Q: A tyrosine sits beside a cluster of leucines and a phenylalanine on our target, a molecular chaperone from a Nitrospirota bacterium. How does a 68-residue minibinder meet that patch?

The target: MILDSYNKELAETYKVLANIFTRLPDEELVDQLRDELELEIKDPIDSVIEDYTQLFYGPQSPLTPVESLYHYKNTPSYWNETTEEVADFYRSCGLELDDESTELPPDHIAIEFLFVSYLLENNMIDELRRFFNEHIMQWIPSYCDTLKKRAQTDFYRELASVTKEVVLSDYEELFGE

The starting binder: QSPEEASESASEKFKKLIREQLSEEDDLDEDQVRIFSLAKELIFERDKGNEEKVAEIRAALAEVLASR

In silico complex, binder last:
Amino acid sequence: MILDSYNKELAETYKVLANIFTRLPDEELVDQLRDELELEIKDPIDSVIEDYTQLFYGPQSPLTPVESLYHYKNTPSYWNETTEEVADFYRSCGLELDDESTELPPDHIAIEFLFVSYLLENNMIDELRRFFNEHIMQWIPSYCDTLKKRAQTDFYRELASVTKEVVLSDYEELFGE
Amino acid sequence: QSPEEASESASEKFKKLIREQLSEEDDLDEDQVRIFSLAKELIFERDKGNEEKVAEIRAALAEVLASR
């Protein structure tokens, strides 16, 4: 009961982060992050929108938030063996995605975070540990470091910091010895 | 509902979660589509060094944002 409430609270955080990584920012989103994280974010909304666009959609080396792009072993394609491994992980948990559910690949940060949220809400802690070890921890902390370095607004710098802190803190708290 | 039916329903719950939580380009209203289109054009022209065009796009972007 108390543990279920705690896991549900953690799950909500991953839903918020997933949404922010897919959403064109507006004043409401900036206010949400400011309020939820008690941060002083003073960026004008047009600056945040420009930063979003150059980070994720810029013509030169966008930081596309898809796991397969950040593995060192070198497949330079965003739909590769990693993408299929993540999809297979979802299937092993009884979940099937198709093109009608989303246009995002299975290993997009938002989909992986919603899967984490799903596992937390269903108390699937063994699966959650494996997914963190095999996927979340393999790219997201490093991705967040890069995102923070390339961000031009406090909004995206703080998003990167908070995302990394949430992932590392949950990993240690849920699975640390 | 049987355990097997609940399991199949799990996929539909996850797909629903995705739809409810994620905003994709197709979910944008007309102002958001214009804002995003202007922002992409802005970055493209900025990277080419077209300062006059960048200034024009920034003015248009500011106008749309102010009208919301």

A: Every structure and outcome here is computed, and none is measured. That tyrosine is Y118. The binder's first helix sets F14 against it and the target's L95, L97, L114 and F115, with I18 and L22 extending the nonpolar contact. The other two helices lie around the target's I49 and T53.

Q: The first design changes the binder's Q to E at position 21, D to N at 26 and Q to E at 32. Q21 touches the target's K15 and L114, and its backbone hydrogen-bonds to N19. D26 has no steady partner, and Q32 grazes the target's L24 and D26. What happens?

A: It scores far below the start, with no reliable placement on the target. Extra negative charge may suit this acidic target poorly, but no mutation is isolated.

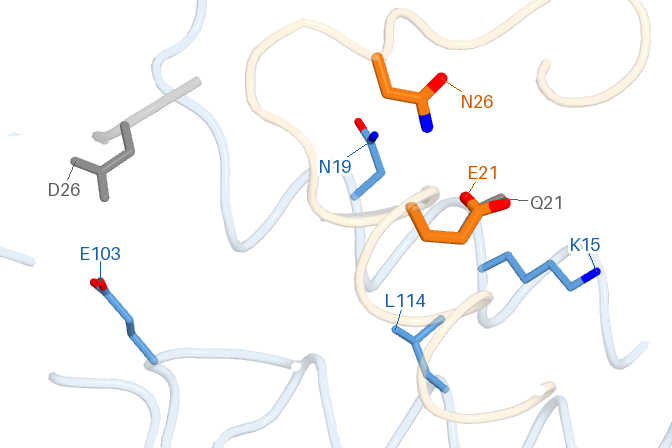
Q to E at 21 and D to N at 26 near the target's K15, N19 and L114, with old side chains gray, new ones orange and target residues blue. Dashes in these pictures mark polar contacts in a single prediction; the text counts only contacts that most of the models share.

Q: What about I to V at position 43, in the second helix? I43 rests on the target's T53 and Q54.

A: Predicted binding is much stronger, making this the best design so far. V43 keeps those partners, and the binder's D47 reaches the target's Q60. A shorter side chain may let the helix settle more comfortably.

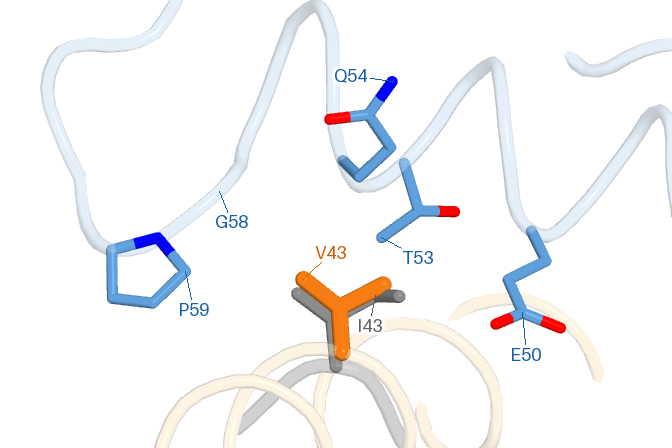
I to V at 43, beside the target's T53 and Q54.

Q: Keeping V43, take F to L at position 14 and R to A at 46. F14 fills the target's Y118 patch, while R46 forms a salt bridge with E50 and a hydrogen bond with Q152.

A: This ranks far lower, and the complex becomes uncertain. Losing either the ring's broad surface or the charge pair could be responsible.

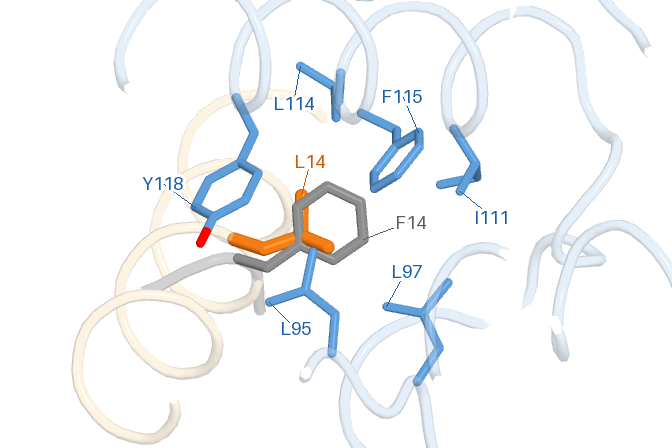
F to L at 14, among the target's L95, L97, F115 and Y118.

Q: And I to V at position 18 with F to I at 36? I18 contacts the target's T102, I111 and L114; F36 lies on L24, Y52 and Y57.

A: Predicted binding is sharply reduced, and no dependable pose emerges. Both side chains shrink, plausibly leaving nonpolar surfaces underfilled.

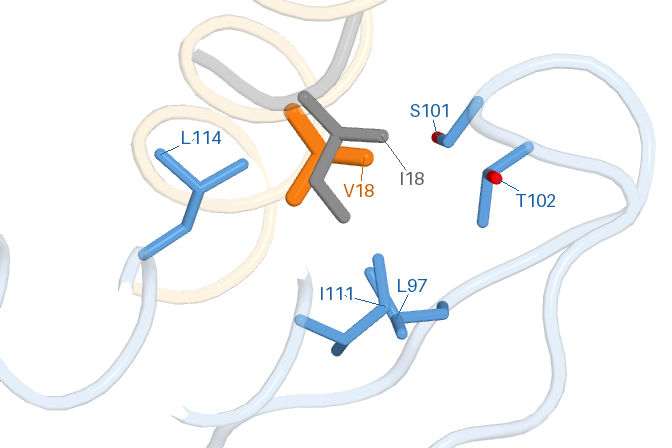
I to V at 18, near the target's T102, I111 and L114.

Q: Next come S to N at position 11 and L to Q at 22. S11 hydrogen-bonds to the target's backbone at G94 and E96, and L22 nestles against A18, T22, A110 and L114.

A: The design is far inferior by the score. N11 touches the target's L95 without those hydrogen bonds, while Q22 trades its packing for a hydrogen bond to T102. That bond probably cannot repay the losses.

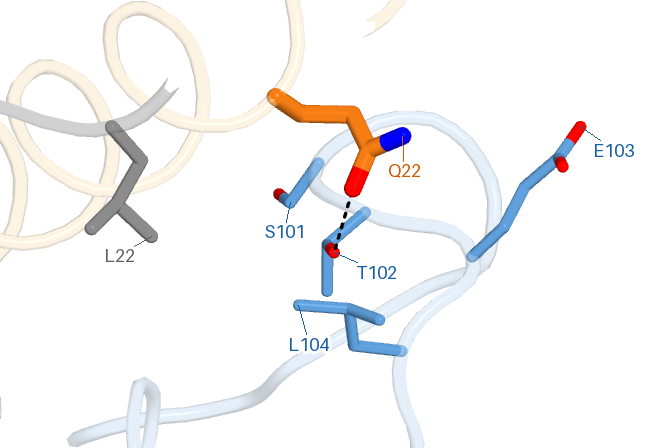
L to Q at 22 near the target's T102 and L104, with the old binder laid onto the new pose.

Q: Suppose D to N at position 26 returns, with E to K at 51. Neither the loop's D26 nor the third helix's E51 has a steady target contact.

A: Predicted binding is improved, and both mutations join the best design so far. The pose shifts: the second helix leaves the target's I49 and Y52 for the surface around V16 and V162. The backbone of N26 hydrogen-bonds to the target's N19 and R23, and the binder's D27 pairs with R23, though it also nears the target's like-charged D26. K51 remains free. Both mutations remove negative charge, which may ease repulsion from the target.

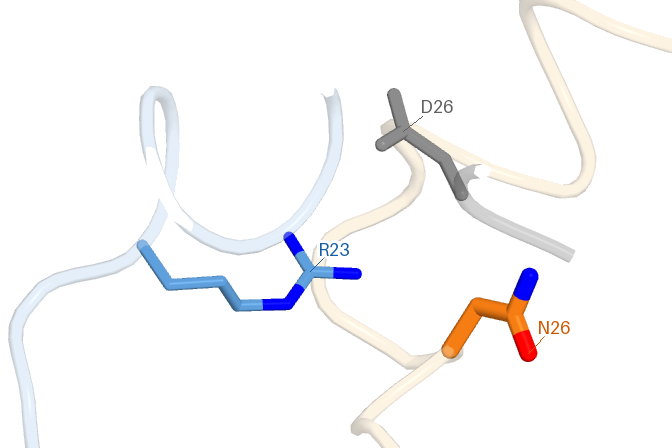
D to N at 26 near the target's R23, with the old binder laid onto the new pose.

Q: From there, how do Q to W at position 21 and V to H at 43 fare? Q21 still meets the target's K15, N19 and L114; V43 now sits on E165, V166 and S169.

A: They score far below the best design so far, without a trustworthy pose. Either ring may be too bulky for its place.

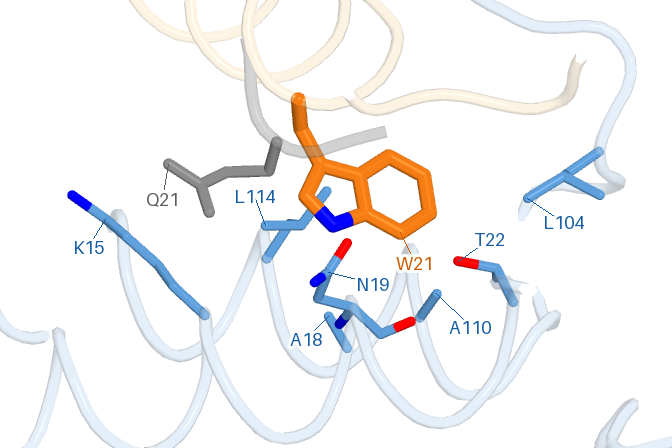
Q to W at 21, near the target's K15, N19 and L114.

Q: Consider S to Q at position 11, L to Y at 22 and V to L at 33. S11 and L22 have their original partners, and V33 touches the target's Q32 and L33.

A: Predicted binding is weaker. Q11 keeps the bond to the target's E96 but not G94, Y22 hydrogen-bonds to T102 and leans on L104, and the binder's L33 touches only Q32. The binder's F14 also loses Y118. Larger side chains may be nudging the helices off their seats.

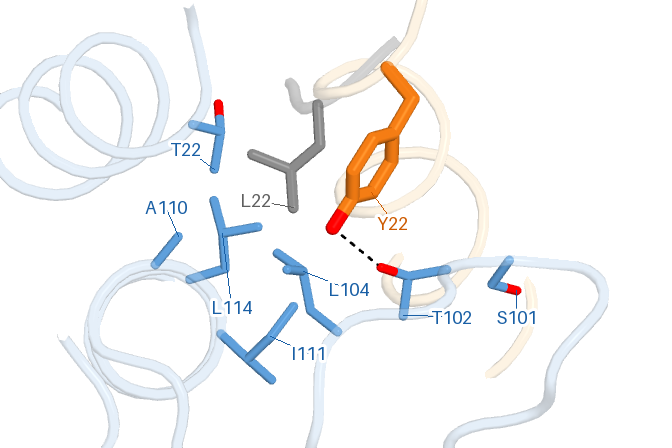
L to Y at 22, among the target's T102, L104 and L114.

Q: What of F to Y at position 14, F to Y at 36 and S to A at 37? F14 occupies its usual patch. F36 now nests among the target's V16, L17, I20, L33, L37, L159 and V162, and S37 hydrogen-bonds to E36.

A: Predicted binding is essentially unchanged, so nothing is carried forward. Y14 keeps its packing and adds a hydrogen bond to the target's I111 backbone. Y36 loses L37 and L159, and A37 touches E36 without bonding. Retaining the rings seems tolerable, though gains and losses could be cancelling.

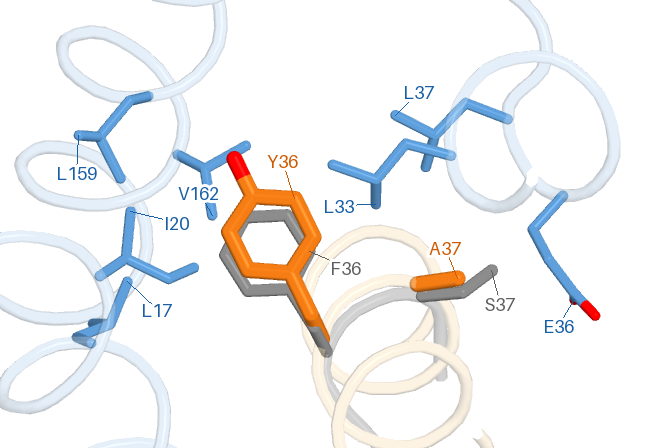
F to Y at 36 and S to A at 37, near the target's I20, L33, E36 and V162.

Q: Now take S to T at position 11, L to H at 22 and R to K at 46. S11 bonds to the target's backbone and L22 lies by A110 and L114. R46 hydrogen-bonds to Y6 and S169, touches E173 and pairs with D170.

A: This ranks far lower. T11 preserves the backbone bonds, but H22 turns to the target's T102 and L104. K46 keeps Y6 and pairs with E173, giving up S169 and D170. Lysine may not replace arginine's wide bonding reach, and position 22 again loses its original packing.

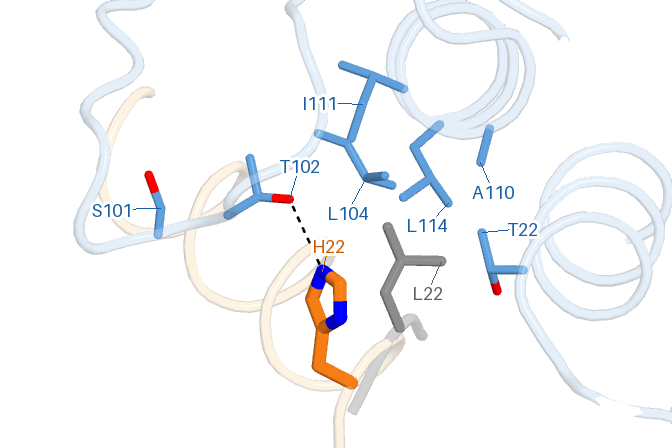
L to H at 22, among the target's T102, L104 and L114.

Q: How about I to W at position 18, F to L at 36 and R to H at 46? I18 lies on the target's T102, I111 and L114, F36 in the hollow by I20, and R46 against D170.

A: The result is far inferior by the score, with no convincing docked arrangement. Crowding at 18, a lost ring at 36 and a lost charge at 46 are all plausible causes.

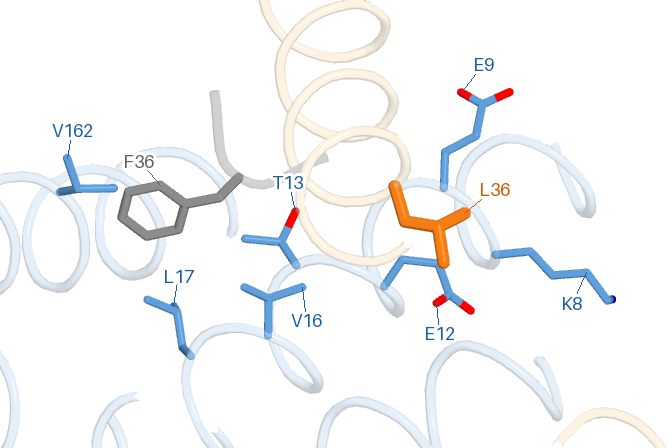
F to L at 36 near the target's V16, L17 and V162, with the variant laid onto the earlier pose.

Q: And L to I at position 28 with A to S at 39? The loop's L28 contacts the target's V16, N19, I20 and L29, while A39 faces T13.

A: Predicted binding is much weaker. I28 retains only the target's L29, and the binder's D27 loses its salt bridge to R23. S39 hydrogen-bonds to T13. Isoleucine's earlier branching may unsettle the loop, although serine could share the blame.

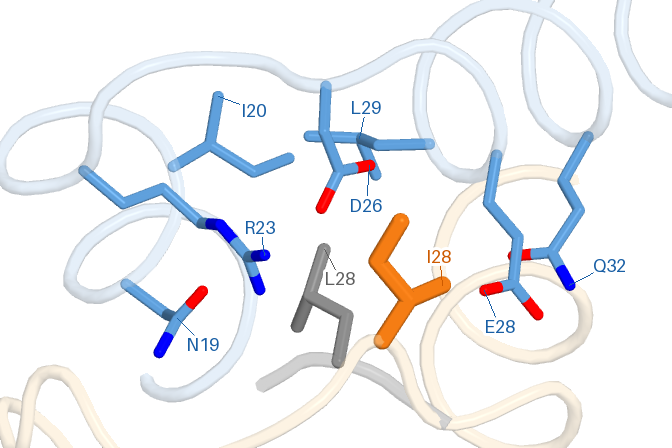
L to I at 28, near the target's N19, I20 and L29.

Q: Another design has L to N at position 17, R to K at 19 and Q to M at 32. L17 touches the target's K15 and L114, R19 has no steady partner, and Q32 rests on V16.

A: It scores above the best design so far and replaces it. N17 makes no lasting contact, K19 reaches the target's S101, and M32 covers V16 and N19. The binder's L28 and E30 gain backbone hydrogen bonds to the target's N19 and Q32. Methionine may suit this partly nonpolar surface, but credit belongs to the whole set.

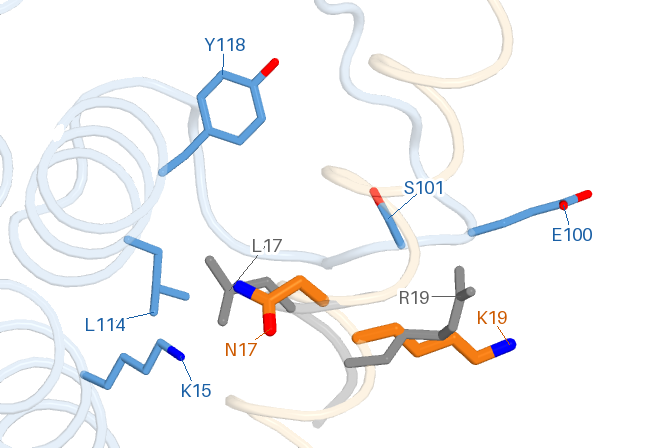
L to N at 17 and R to K at 19, near the target's K15, S101 and L114.

Q: On that background, what does A to V at position 39 do? A39 still faces the target's T13.

A: Predicted binding is greatly reduced. V39 also touches T13, but despite some gains elsewhere, the binder's D27 and L28 lose their bonds to the target's R23 and N19. There is probably little room beyond alanine's methyl group.

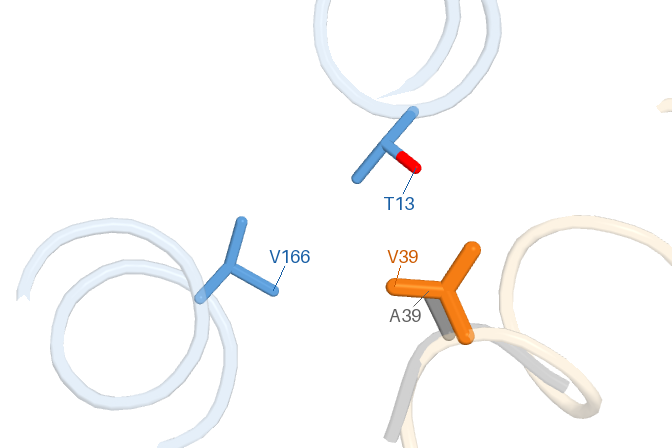
A to V at 39, beside the target's T13 and V166.

Q: Take K to I at position 15, L to D at 28 and V to K at 33. The binder's K15 pairs with the target's D98 and touches E96, L97 and S101. L28 meets N19, I20 and L29; V33 meets L29, Q32 and L33.

A: This ranks far lower, and the pose moves. I15 keeps only the target's S101, while D28 and K33 lose steady contact. Removing a salt bridge and putting charges on nonpolar surfaces probably both hurt.

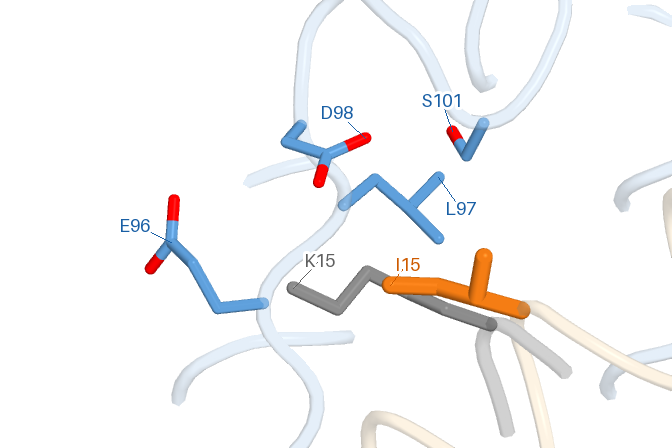
K to I at 15, near the target's E96, D98 and S101.

Q: Which design is best overall?

A: The one carrying N17, K19, N26, M32, V43 and K51. It scores far above the start, with a confidently predicted interface.

Its sequence: QSPEEASESASEKFKKNIKEQLSEENDLDEDMVRIFSLAKELVFERDKGNKEKVAEIRAALAEVLASR

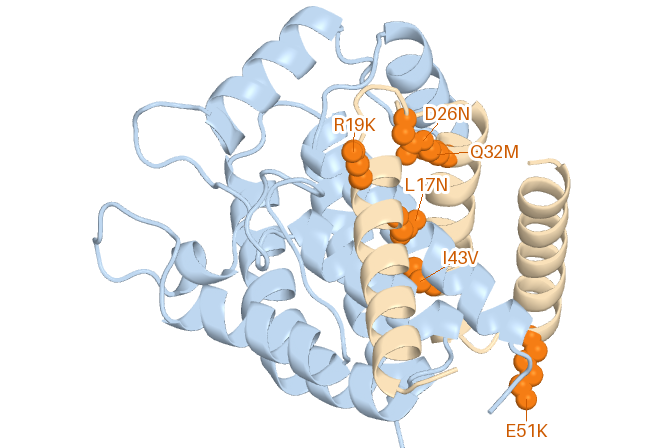
The final complex, with the target pale blue, the binder pale orange and the changed side chains as orange spheres.

Q: What does this target want from a binder?

A: The predictions favor aromatic rings at binder positions 14 and 36, filling the target's patches around Y118 and I20. They favor aliphatic side chains at 18, 22, 28 and 33, alanine at 39 and compact valine at 43. At the edges, the binder's S11 bonds to the target's backbone, while K15, D27 and R46 pair with the target's D98, R23 and D170.

They disfavor polar replacements at 22, extra bulk at 39, loss of the aromatic rings and, tentatively, added negative charge. Only the valines at 39 and 43 appear as lone mutations, so the other preferences are inferred from combinations.